Substitutions in a nanobody against a bacterial periplasmic protein

The target is a periplasmic protein from Pseudomonadota, or possibly one domain of it. Its modelled site combines one face of a helix with a strand near the C-terminus.

Target sequence: MNIRTAFALCAIALSAAAAAYAKEIKIDANNTPYSEADAQKLAATAVGMGVKEPISLNGGSGSITVSGSSATQCVFKVGNGGALQIQGLNCK

Starting nanobody: QVQLQESGGGLVQAGGSLRLSCAASRSDYRLFLVNWYRQPPGMQRELVATITDLGRTNYADSVKGRFTISRDRARNTVYLQMNSLKPEDTGVYYCNALLLLPGEGVAYDYWGQGTQVTVSS

In silico complex, binder last:
């Protein structure tokens, strides 16, 4: 009966699962072509800079403006491809 | 002047494990948004894992359940723990991150030079 398998070594997996369970950020408006996962990546990064929910994502030429209920607003520089590539940010 | 440095790559047999590390060359920069990419031989670079400053993580489907991205804020380092490695995981692994000076509202992305991971059968 050496079921040392999933159980004993899953403590690390439980920690990882808890981290992956980070709450979804409230996005009220999103006019970008990005997936929901990518929109959450942008929103989470902006919240880390002081933007507060609910979040609005507004796409432009090579940029995405992320704003919310606080005065802080972030502009992300993004790559030209179809996949999100964040090349910089400027939050005021 | 500031650069990202990867370490921890190497040769490992299938089923084995490696832990990659990514750190900024200057300790006053914070790794704010960190991505791991990989480039398999003869293929395009692909996103593997992401961790945001708030700790939100995402993984490519091909590595879910095997790879874990994590952050040690005290060491200002991001790790990629790679378990149950397969030959298909072979490639050059790159760290890409927004580097932020505390108190600044502007950050730019940086790329490391890459670390080779080779998984033999």
């Amino acid at each position: 009966m050496n079921i040392r398998t999933a159980f004993a070594l899953c403590a690390i997996a439980l920690s990882a699962a808890a981290a992956a369970y980070a709450k979804e950020i409230k996005i009220d408006a999103n006019n970008t072509p990005y997936s929901e996962a990518d929109a959450q990546k942008l929103a989470a990064t902006a919240v880390g800079m002081g933007v507060k929910e609910p979040i609005s994502l507004n796409g432009g030429s090579g940029s995405i403006t992320v704003s919310g209920s606080s005065a802080t607003q972030c502009v992300f520089k993004v790559g030209n491809g179809g996949a999100l590539q964040i090349q910089g940010l400027n939050c005021k | 002047q500031v650069q990202l440095q990867e370490s921890g790559g190497g040769l490992v047999q299938a089923g084995g494990s490696l832990r990659l590390s990514c750190a900024a060359s200057r300790s006053d920069y914070r790794l704010f948004l960190v991505n791991w990419y990989r480039q398999p031989p003869g293929m395009q670079r692909e996103l593997v894992a992401t961790i945001t400053d708030l700790g939100r993580t995402n993984y490519a489907d091909s590595v879910k359940g095997r790879f874990t991205i994590s952050r040690d804020r005290a060491r200002n380092t991001v790790y990629l723990q790679m378990n149950s490695l397969k030959p298909e995981d072979t490639g050059v692994y790159y760290c890409n991150a927004l580097l932020l000076l505390p108190g600044e509202g502007v950050a730019y992305d940086y790329w490391g030079q890459g670390t080779q991971v080779t998984v033999s059968s």

The helical face runs from target Ala37 to Met49, and the strand from Gln87 to Cys91. Numbering is sequential along each chain and follows no antibody scheme. All structures and binding effects here are computed, not measured. Each variant is made from the template, the best design so far, and substitutions are always in the binder.

1. Does Val106 to Pro reduce binding to the target? Yes, predicted binding falls sharply. Val106, in CDR3, rests against target Asn90, between binder residues that hydrogen-bond to the strand's backbone. The variant has no reliable pose, perhaps because proline distorts this pairing.

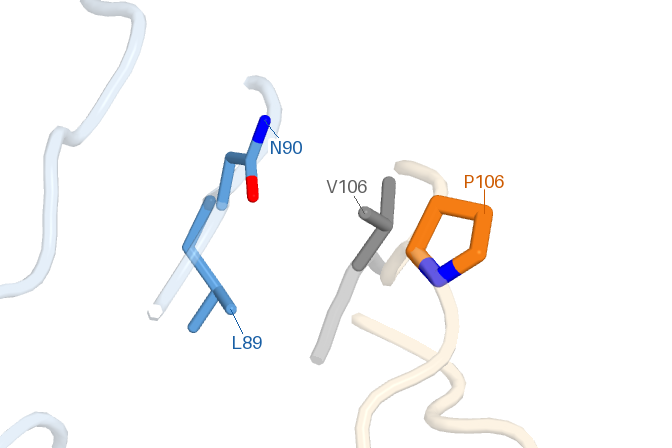
Val106 to Pro overlaid on the template's pose, with the old side chain gray, the new one orange, and target Leu89 and Asn90 blue. Here and below, any dashes link polar atoms that lie close in one sampled model; the discussion ignores those that don't recur across predictions.

2. Were the binder to carry Gly55 to Glu, Arg56 to Tyr and Leu98 to Phe, how would it fare? Likely far worse than the template. In CDR2, Gly55 has no steady contact and Arg56 meets target Gln40, while CDR3's Leu98 lies against target Ile86, Gly88 and Leu89. Phenylalanine may crowd that patch, but no dependable pose emerges and the three effects cannot be separated.

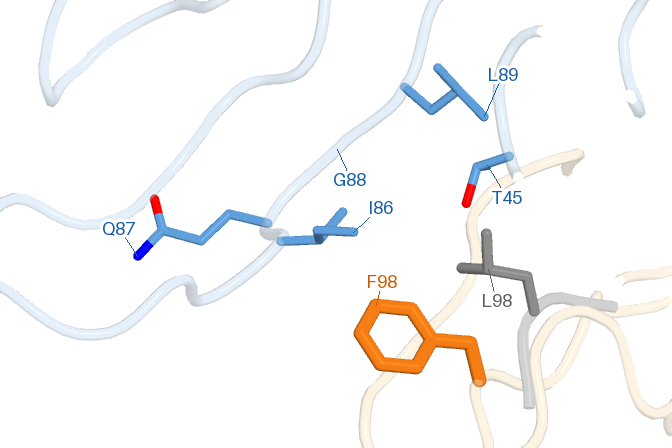
Leu98 to Phe beside target Thr45, Ile86, Gly88 and Leu89.

3. Would Leu100 to Trp with Ala107 to Val be expected to raise or lower binding? Lower it greatly, most likely. In CDR3, Leu100 touches target Met49, and Ala107 both contacts target Leu89 and pairs with its backbone. The variant cannot be placed with confidence, possibly because one or both larger side chains lack room.

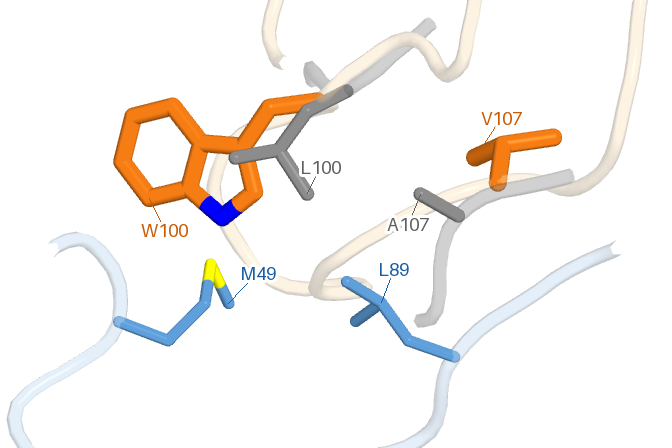
Leu100 to Trp and Ala107 to Val on the template's pose, near target Met49 and Leu89.

4. Does the Thr52 to Phe variant outperform the template? No, it is predicted to underperform badly. Thr52, in CDR2, sits against Ala44 of the target helix. No convincing pose remains, suggesting that an aromatic ring is too bulky here.

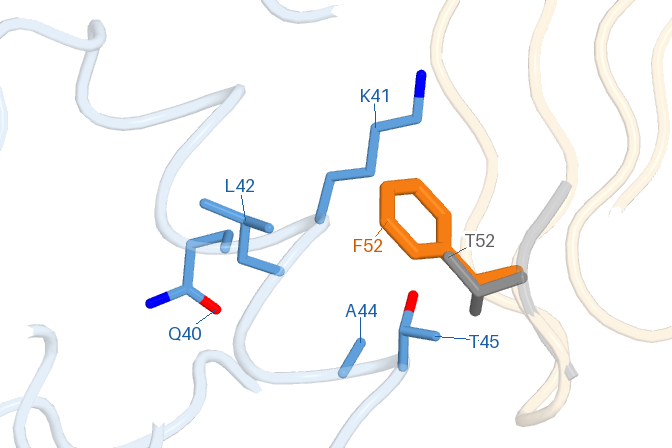
Thr52 to Phe on the template's pose, near target Lys41, Ala44 and Thr45.

5. Suppose Thr52 to Val were present. Would this be a poorer binder? No, a better one in the prediction, and it becomes the template. Threonine's contact with target Ala44 gives way to light touches on Ala44 and Thr45, which hardly explain the gain. Trading a hydroxyl for a methyl at similar size may suit this partly nonpolar surface.

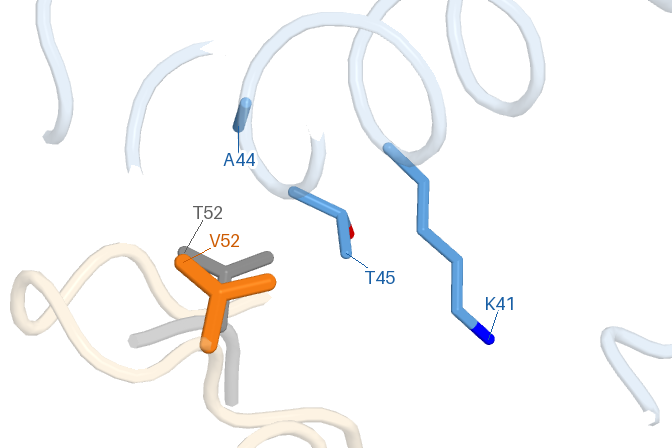
Thr52 to Val beside target Lys41, Ala44 and Thr45.

6. Could Gly105 to Arg cost the binder some of its grip? No, the modelled grip tightens, and the substitution is kept. This CDR3 position retains its backbone pairing with target Cys91, and now also leans on target Met49 and Cys91 and adds hydrogen bonds to their backbones. Arginine's reach may account for the gain on this particular template.

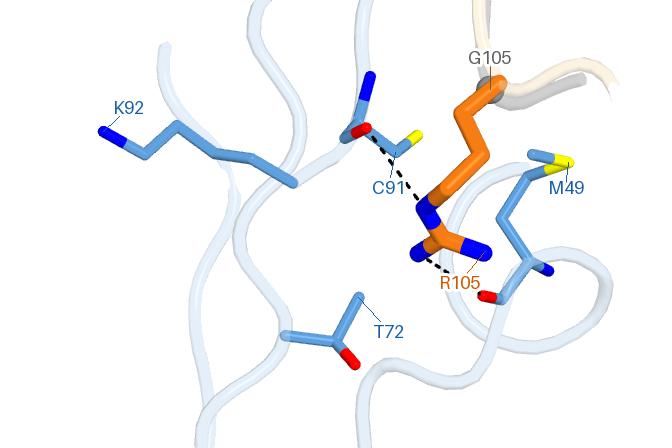
Gly105 to Arg beside target Met49, Thr72, Cys91 and Lys92.

7. Do Arg56 to Leu, Val106 to Thr and Tyr108 to Glu reduce binding? No, they increase predicted binding, and all three carry forward. Arg56 touches target Ala22 and Gln40 and bonds to the backbone of target Lys23, whereas Leu56 lies against target Tyr21, Gln40 and Ala44. Thr106 turns a packing contact with target Asn90 into a hydrogen bond, and position 108 only grazes the strand either way. Binder Leu54 gains contact with target Ala44, while Arg105 loses one bond to target Cys91 and Ala107 its packing against target Leu89. Better matched polarity at 56 and 106 may help, but neither is isolated.

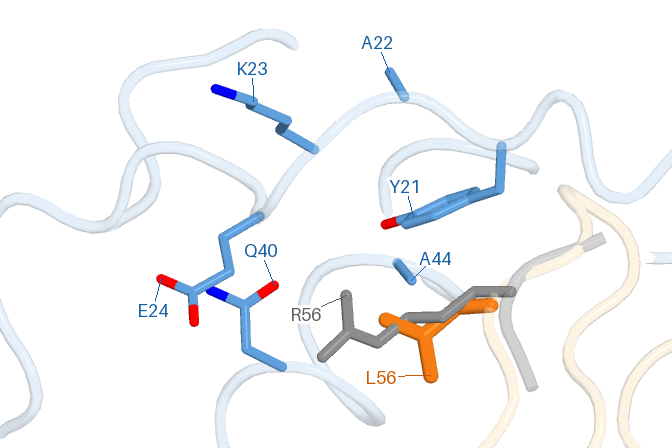
Arg56 to Leu beside target Tyr21, Ala22, Lys23, Gln40 and Ala44.

8. Were the binder to carry Arg105 to Gly and Thr106 to Val, how would it fare? Likely far worse than the template. These reversions remove the side chains that hydrogen-bond to target Asn90 and the backbone of target Met49, and no trustworthy pose results. Either loss, or both together, could be responsible.

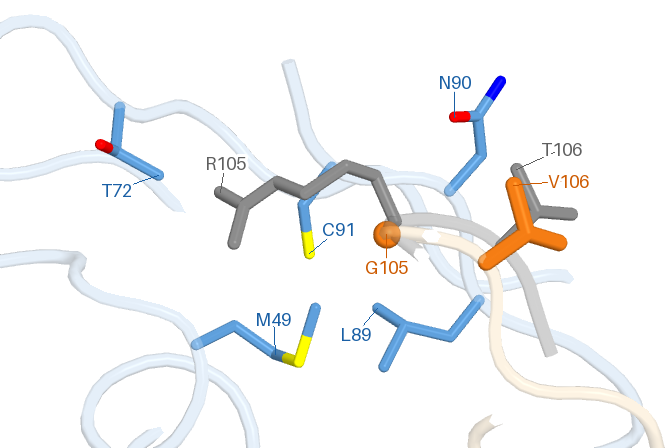
Arg105 to Gly and Thr106 to Val on the template's pose, near target Met49, Asn90 and Cys91.

9. Would Phe32 to Leu with Asn58 to Asp be expected to raise or lower binding? Raise it, most likely, and both join the template. In CDR1, Phe32 touches target Thr45, Gly48, Met49 and Leu89, while Leu32 keeps only Met49. In CDR2, Asn58 brushes target Ala37, whereas Asp58 forms a salt bridge with target Lys41, despite the like charge of target Asp38 nearby. Binder Arg30 and Arg105 gain bonds to the target backbone and Leu56 reaches target Lys41, while Leu33 loses packing and Asn35 its bond to that lysine. The salt bridge plausibly contributes, though it is not tested alone.

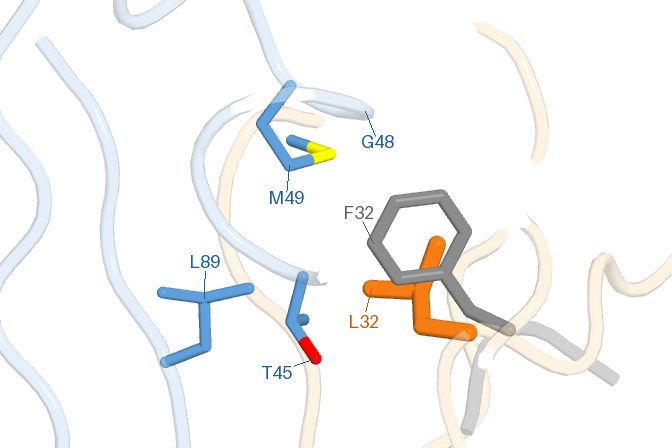
Phe32 to Leu beside target Thr45, Gly48, Met49 and Leu89.

10. Does the Arg105 to Gln variant outperform the template? No, they are predicted to perform alike, so arginine stays. Glutamine gives up the side-chain contacts with target Met49 and Cys91 but keeps the backbone pairing with Cys91, which appears sufficient on this template.

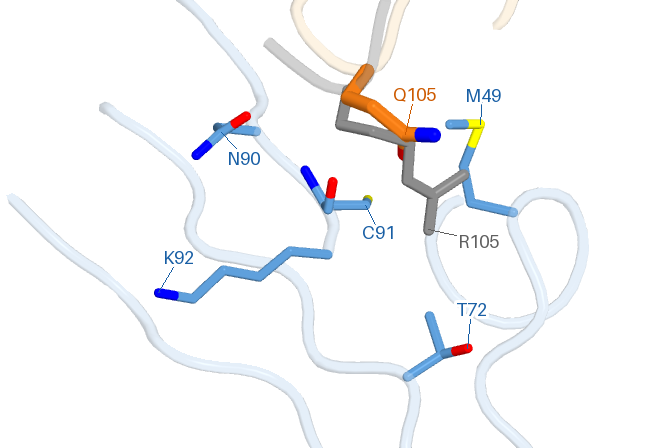
Arg105 to Gln beside target Met49, Asn90 and Cys91.

11. Suppose Arg105 to Asn and Asp109 to Ser were present. Would this be a poorer binder? No, it is computed to be about as good, and neither is adopted. Asn105 loses the bond to target Met49 but holds on to target Cys91. Ser109, in CDR3, keeps the packing and backbone pairing with target Gln87 and adds a bond to the backbone of target Ile86. The preserved strand pairing may explain the tolerance.

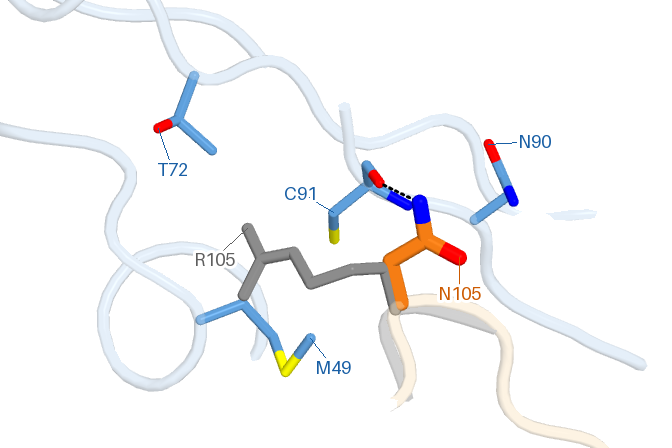
Arg105 to Asn beside target Met49, Asn90 and Cys91.

12. Could Val52 to Gln with Asp58 to Glu cost the binder some of its grip? Yes, the modelled grip loosens greatly. Val52 by now nestles against target Lys41, Ala44 and Thr45, which glutamine only skims. Glu58 lacks aspartate's salt bridge to target Lys41, and binder Leu56 loses its helix contacts. One or both longer side chains may unseat CDR2.

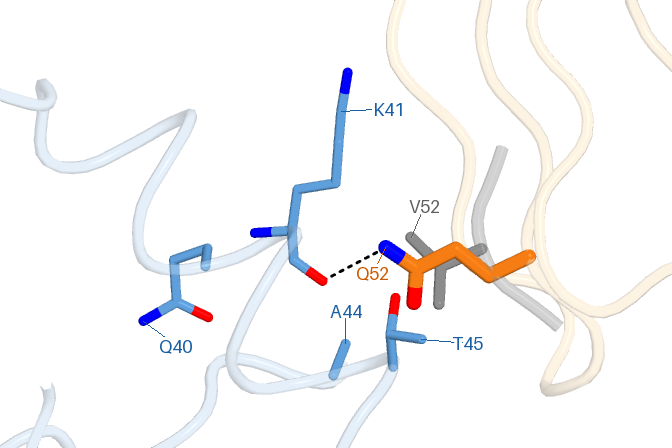
Val52 to Gln beside target Gln40, Lys41, Ala44 and Thr45.

13. Do Arg30 to Tyr, Leu33 to Asp and Ala107 to Ser reduce binding? Yes, the predicted loss is large. In CDR1, Tyr30 drops the bond to the backbone of target Gly48, while Asp33 hydrogen-bonds to target Thr45, which leucine only brushes. Ser107 keeps its backbone pairing with target Leu89. Binder Thr50 loses its bond to target Lys41, and Val52 its contacts with target Ala44 and Thr45. A new hydrogen bond apparently cannot offset these losses.

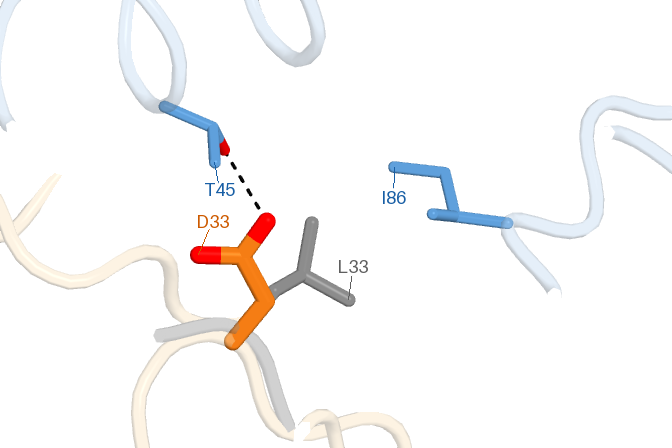
Leu33 to Asp near target Thr45 and Ile86, with the template laid onto the variant's pose.

14. Were the binder to carry Leu100 to Arg, how would it fare? Likely on par with the template, which is retained. Both side chains rest on target Met49, arginine presumably through its aliphatic stem. Binder Arg30 loses its bond to target Gly48, and Thr106 trades its bond to target Asn90 for packing.

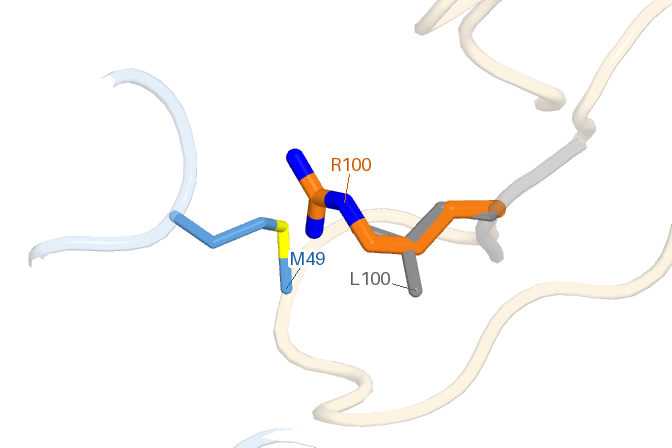
Leu100 to Arg beside target Met49.

15. Would Arg105 to Gly alone be expected to raise or lower binding? Neither; binding would likely be unchanged, and the template stands. Only the backbone pairing with target Cys91 survives at this position. The contrast with variants 6 and 8 suggests that later substitutions make arginine dispensable. Thr106 may be the costlier loss in variant 8, but that template differs.

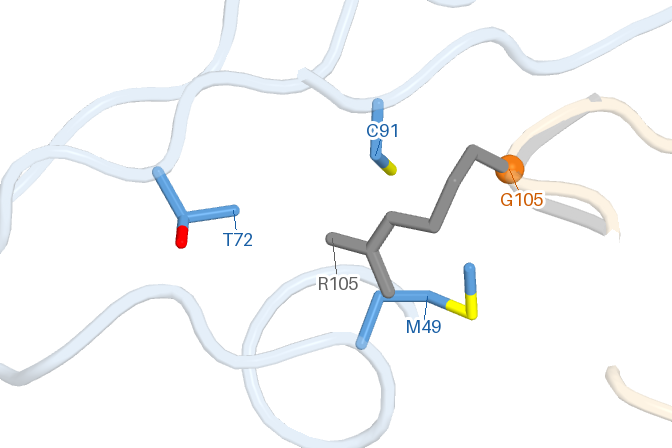
Arg105 to Gly beside target Met49, Thr72 and Cys91.

16. Does Arg105 to Asn by itself outperform the template? No, the predictions are alike, and arginine remains. Asparagine loses the side-chain hydrogen bonds but still touches and pairs with target Cys91. Comparison with variant 11 suggests that serine at binder position 109 also makes little difference.

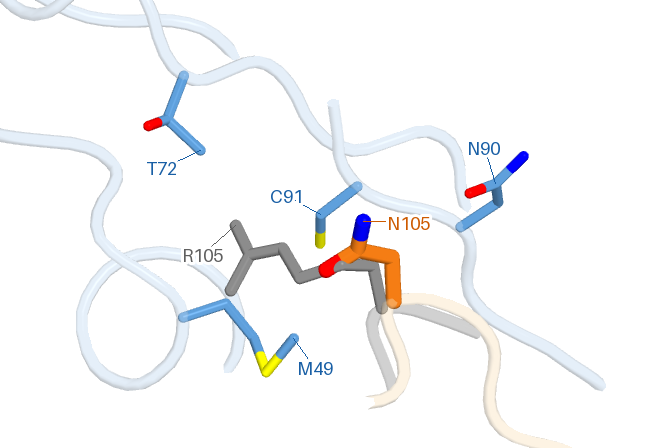
Arg105 to Asn beside target Met49, Thr72, Asn90 and Cys91.

17. Suppose Thr50 to Ser, Gly55 to Ala and Glu104 to Pro were present. Would this be a poorer binder? Yes, a poorer one by prediction. Ser50, in CDR2, keeps threonine's bond and packing with target Lys41, while positions 55 and 104 lose faint contacts with target Ala22 and Met49, respectively. Binder Leu32, Leu33 and Ala107 gain packing, but Leu54 and Leu56 lose some against the helix. CDR2 may sit less well, though no single substitution can be blamed.

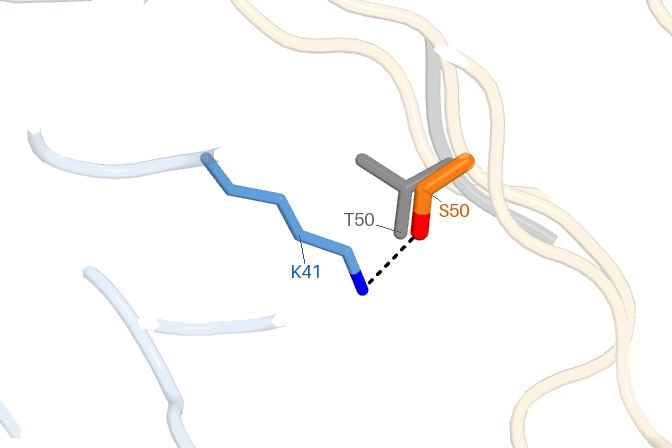
Thr50 to Ser beside target Lys41.

18. Could Arg30 to Tyr, Leu56 to Val and Leu98 to Ser cost the binder some of its grip? Yes, the computed grip is far weaker. The pose shifts, and Tyr30 lacks the bond to target Gly48. Val56 touches target Tyr21 and Ala44 but loses Gln40 and Lys41, and Ser98 scarcely reaches target Ile86 and Leu89. Reduced nonpolar contact is one plausible cause.

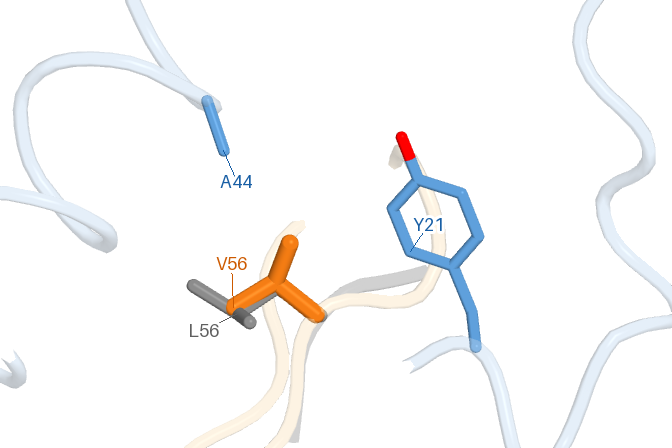
Leu56 to Val near target Tyr21 and Ala44, with the template laid onto the variant's pose.

19. Does Leu98 to Lys reduce binding? Yes, predicted binding drops steeply. Leucine covers target Ile86, Gly88 and Leu89, and with lysine no reliable pose is found. Burying a charge there is probably costly. Together with the variants containing phenylalanine and serine, this suggests that the patch prefers a medium-sized aliphatic side chain.

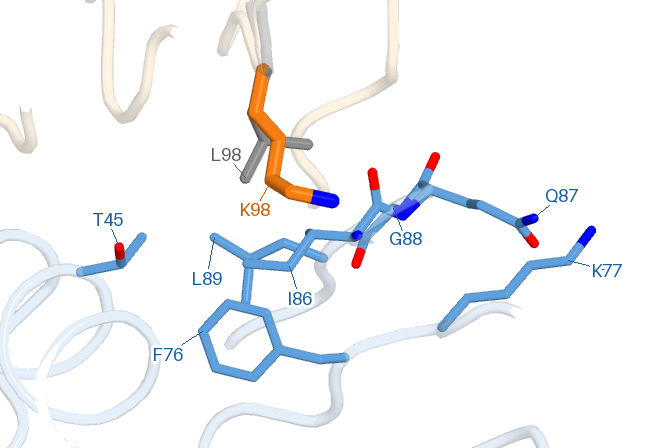
Leu98 to Lys on the template's pose, near target Ile86, Gly88 and Leu89.

The best design overall is variant 9, predicted to bind far better than the start and to form a confidently modelled interface. It carries Phe32 to Leu, Thr52 to Val, Arg56 to Leu, Asn58 to Asp, Gly105 to Arg, Val106 to Thr and Tyr108 to Glu.

Final nanobody: QVQLQESGGGLVQAGGSLRLSCAASRSDYRLLLVNWYRQPPGMQRELVATIVDLGLTDYADSVKGRFTISRDRARNTVYLQMNSLKPEDTGVYYCNALLLLPGERTAEDYWGQGTQVTVSS

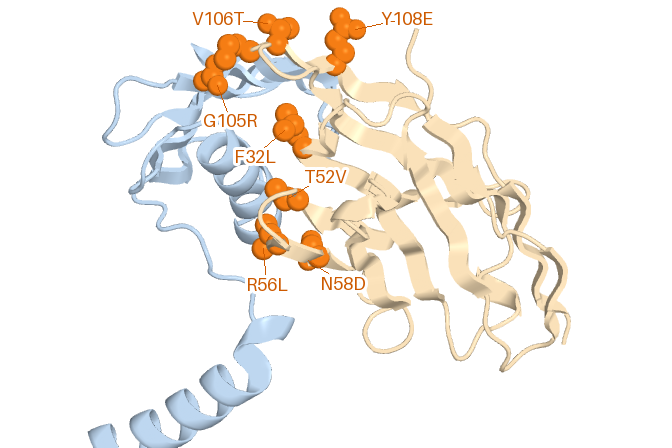
The final complex, with the target pale blue, the binder pale orange and side chains that differ from the start as orange spheres.

Against the target helix, the predictions favor compact nonpolar side chains in CDR2: Val52, Leu54 and Leu56 surround target Ala44, while binder Thr50 and Asp58 give target Lys41 a hydrogen bond and a salt bridge. Of these, only valine's benefit is shown in isolation. At the helix's end, binder Arg30 bonds to target Gly48, and Leu32 and Leu100 cover target Met49, with arginine also tolerated at 100.

Along the target strand, the predictions favor leucine at binder position 98 and backbone pairing through 105, 107 and 109, probably helped by Thr106 facing target Asn90. Once the rest is in place, 105 accepts arginine, glutamine, asparagine or glycine. They argue most directly against phenylalanine at 52, lysine at 98 and proline at 106. With less certainty, because other substitutions accompany them, they also discourage glutamine at 52, glutamate at 58, tyrosine at 30, aspartate at 33, phenylalanine or serine at 98, and tryptophan at 100 with valine at 107.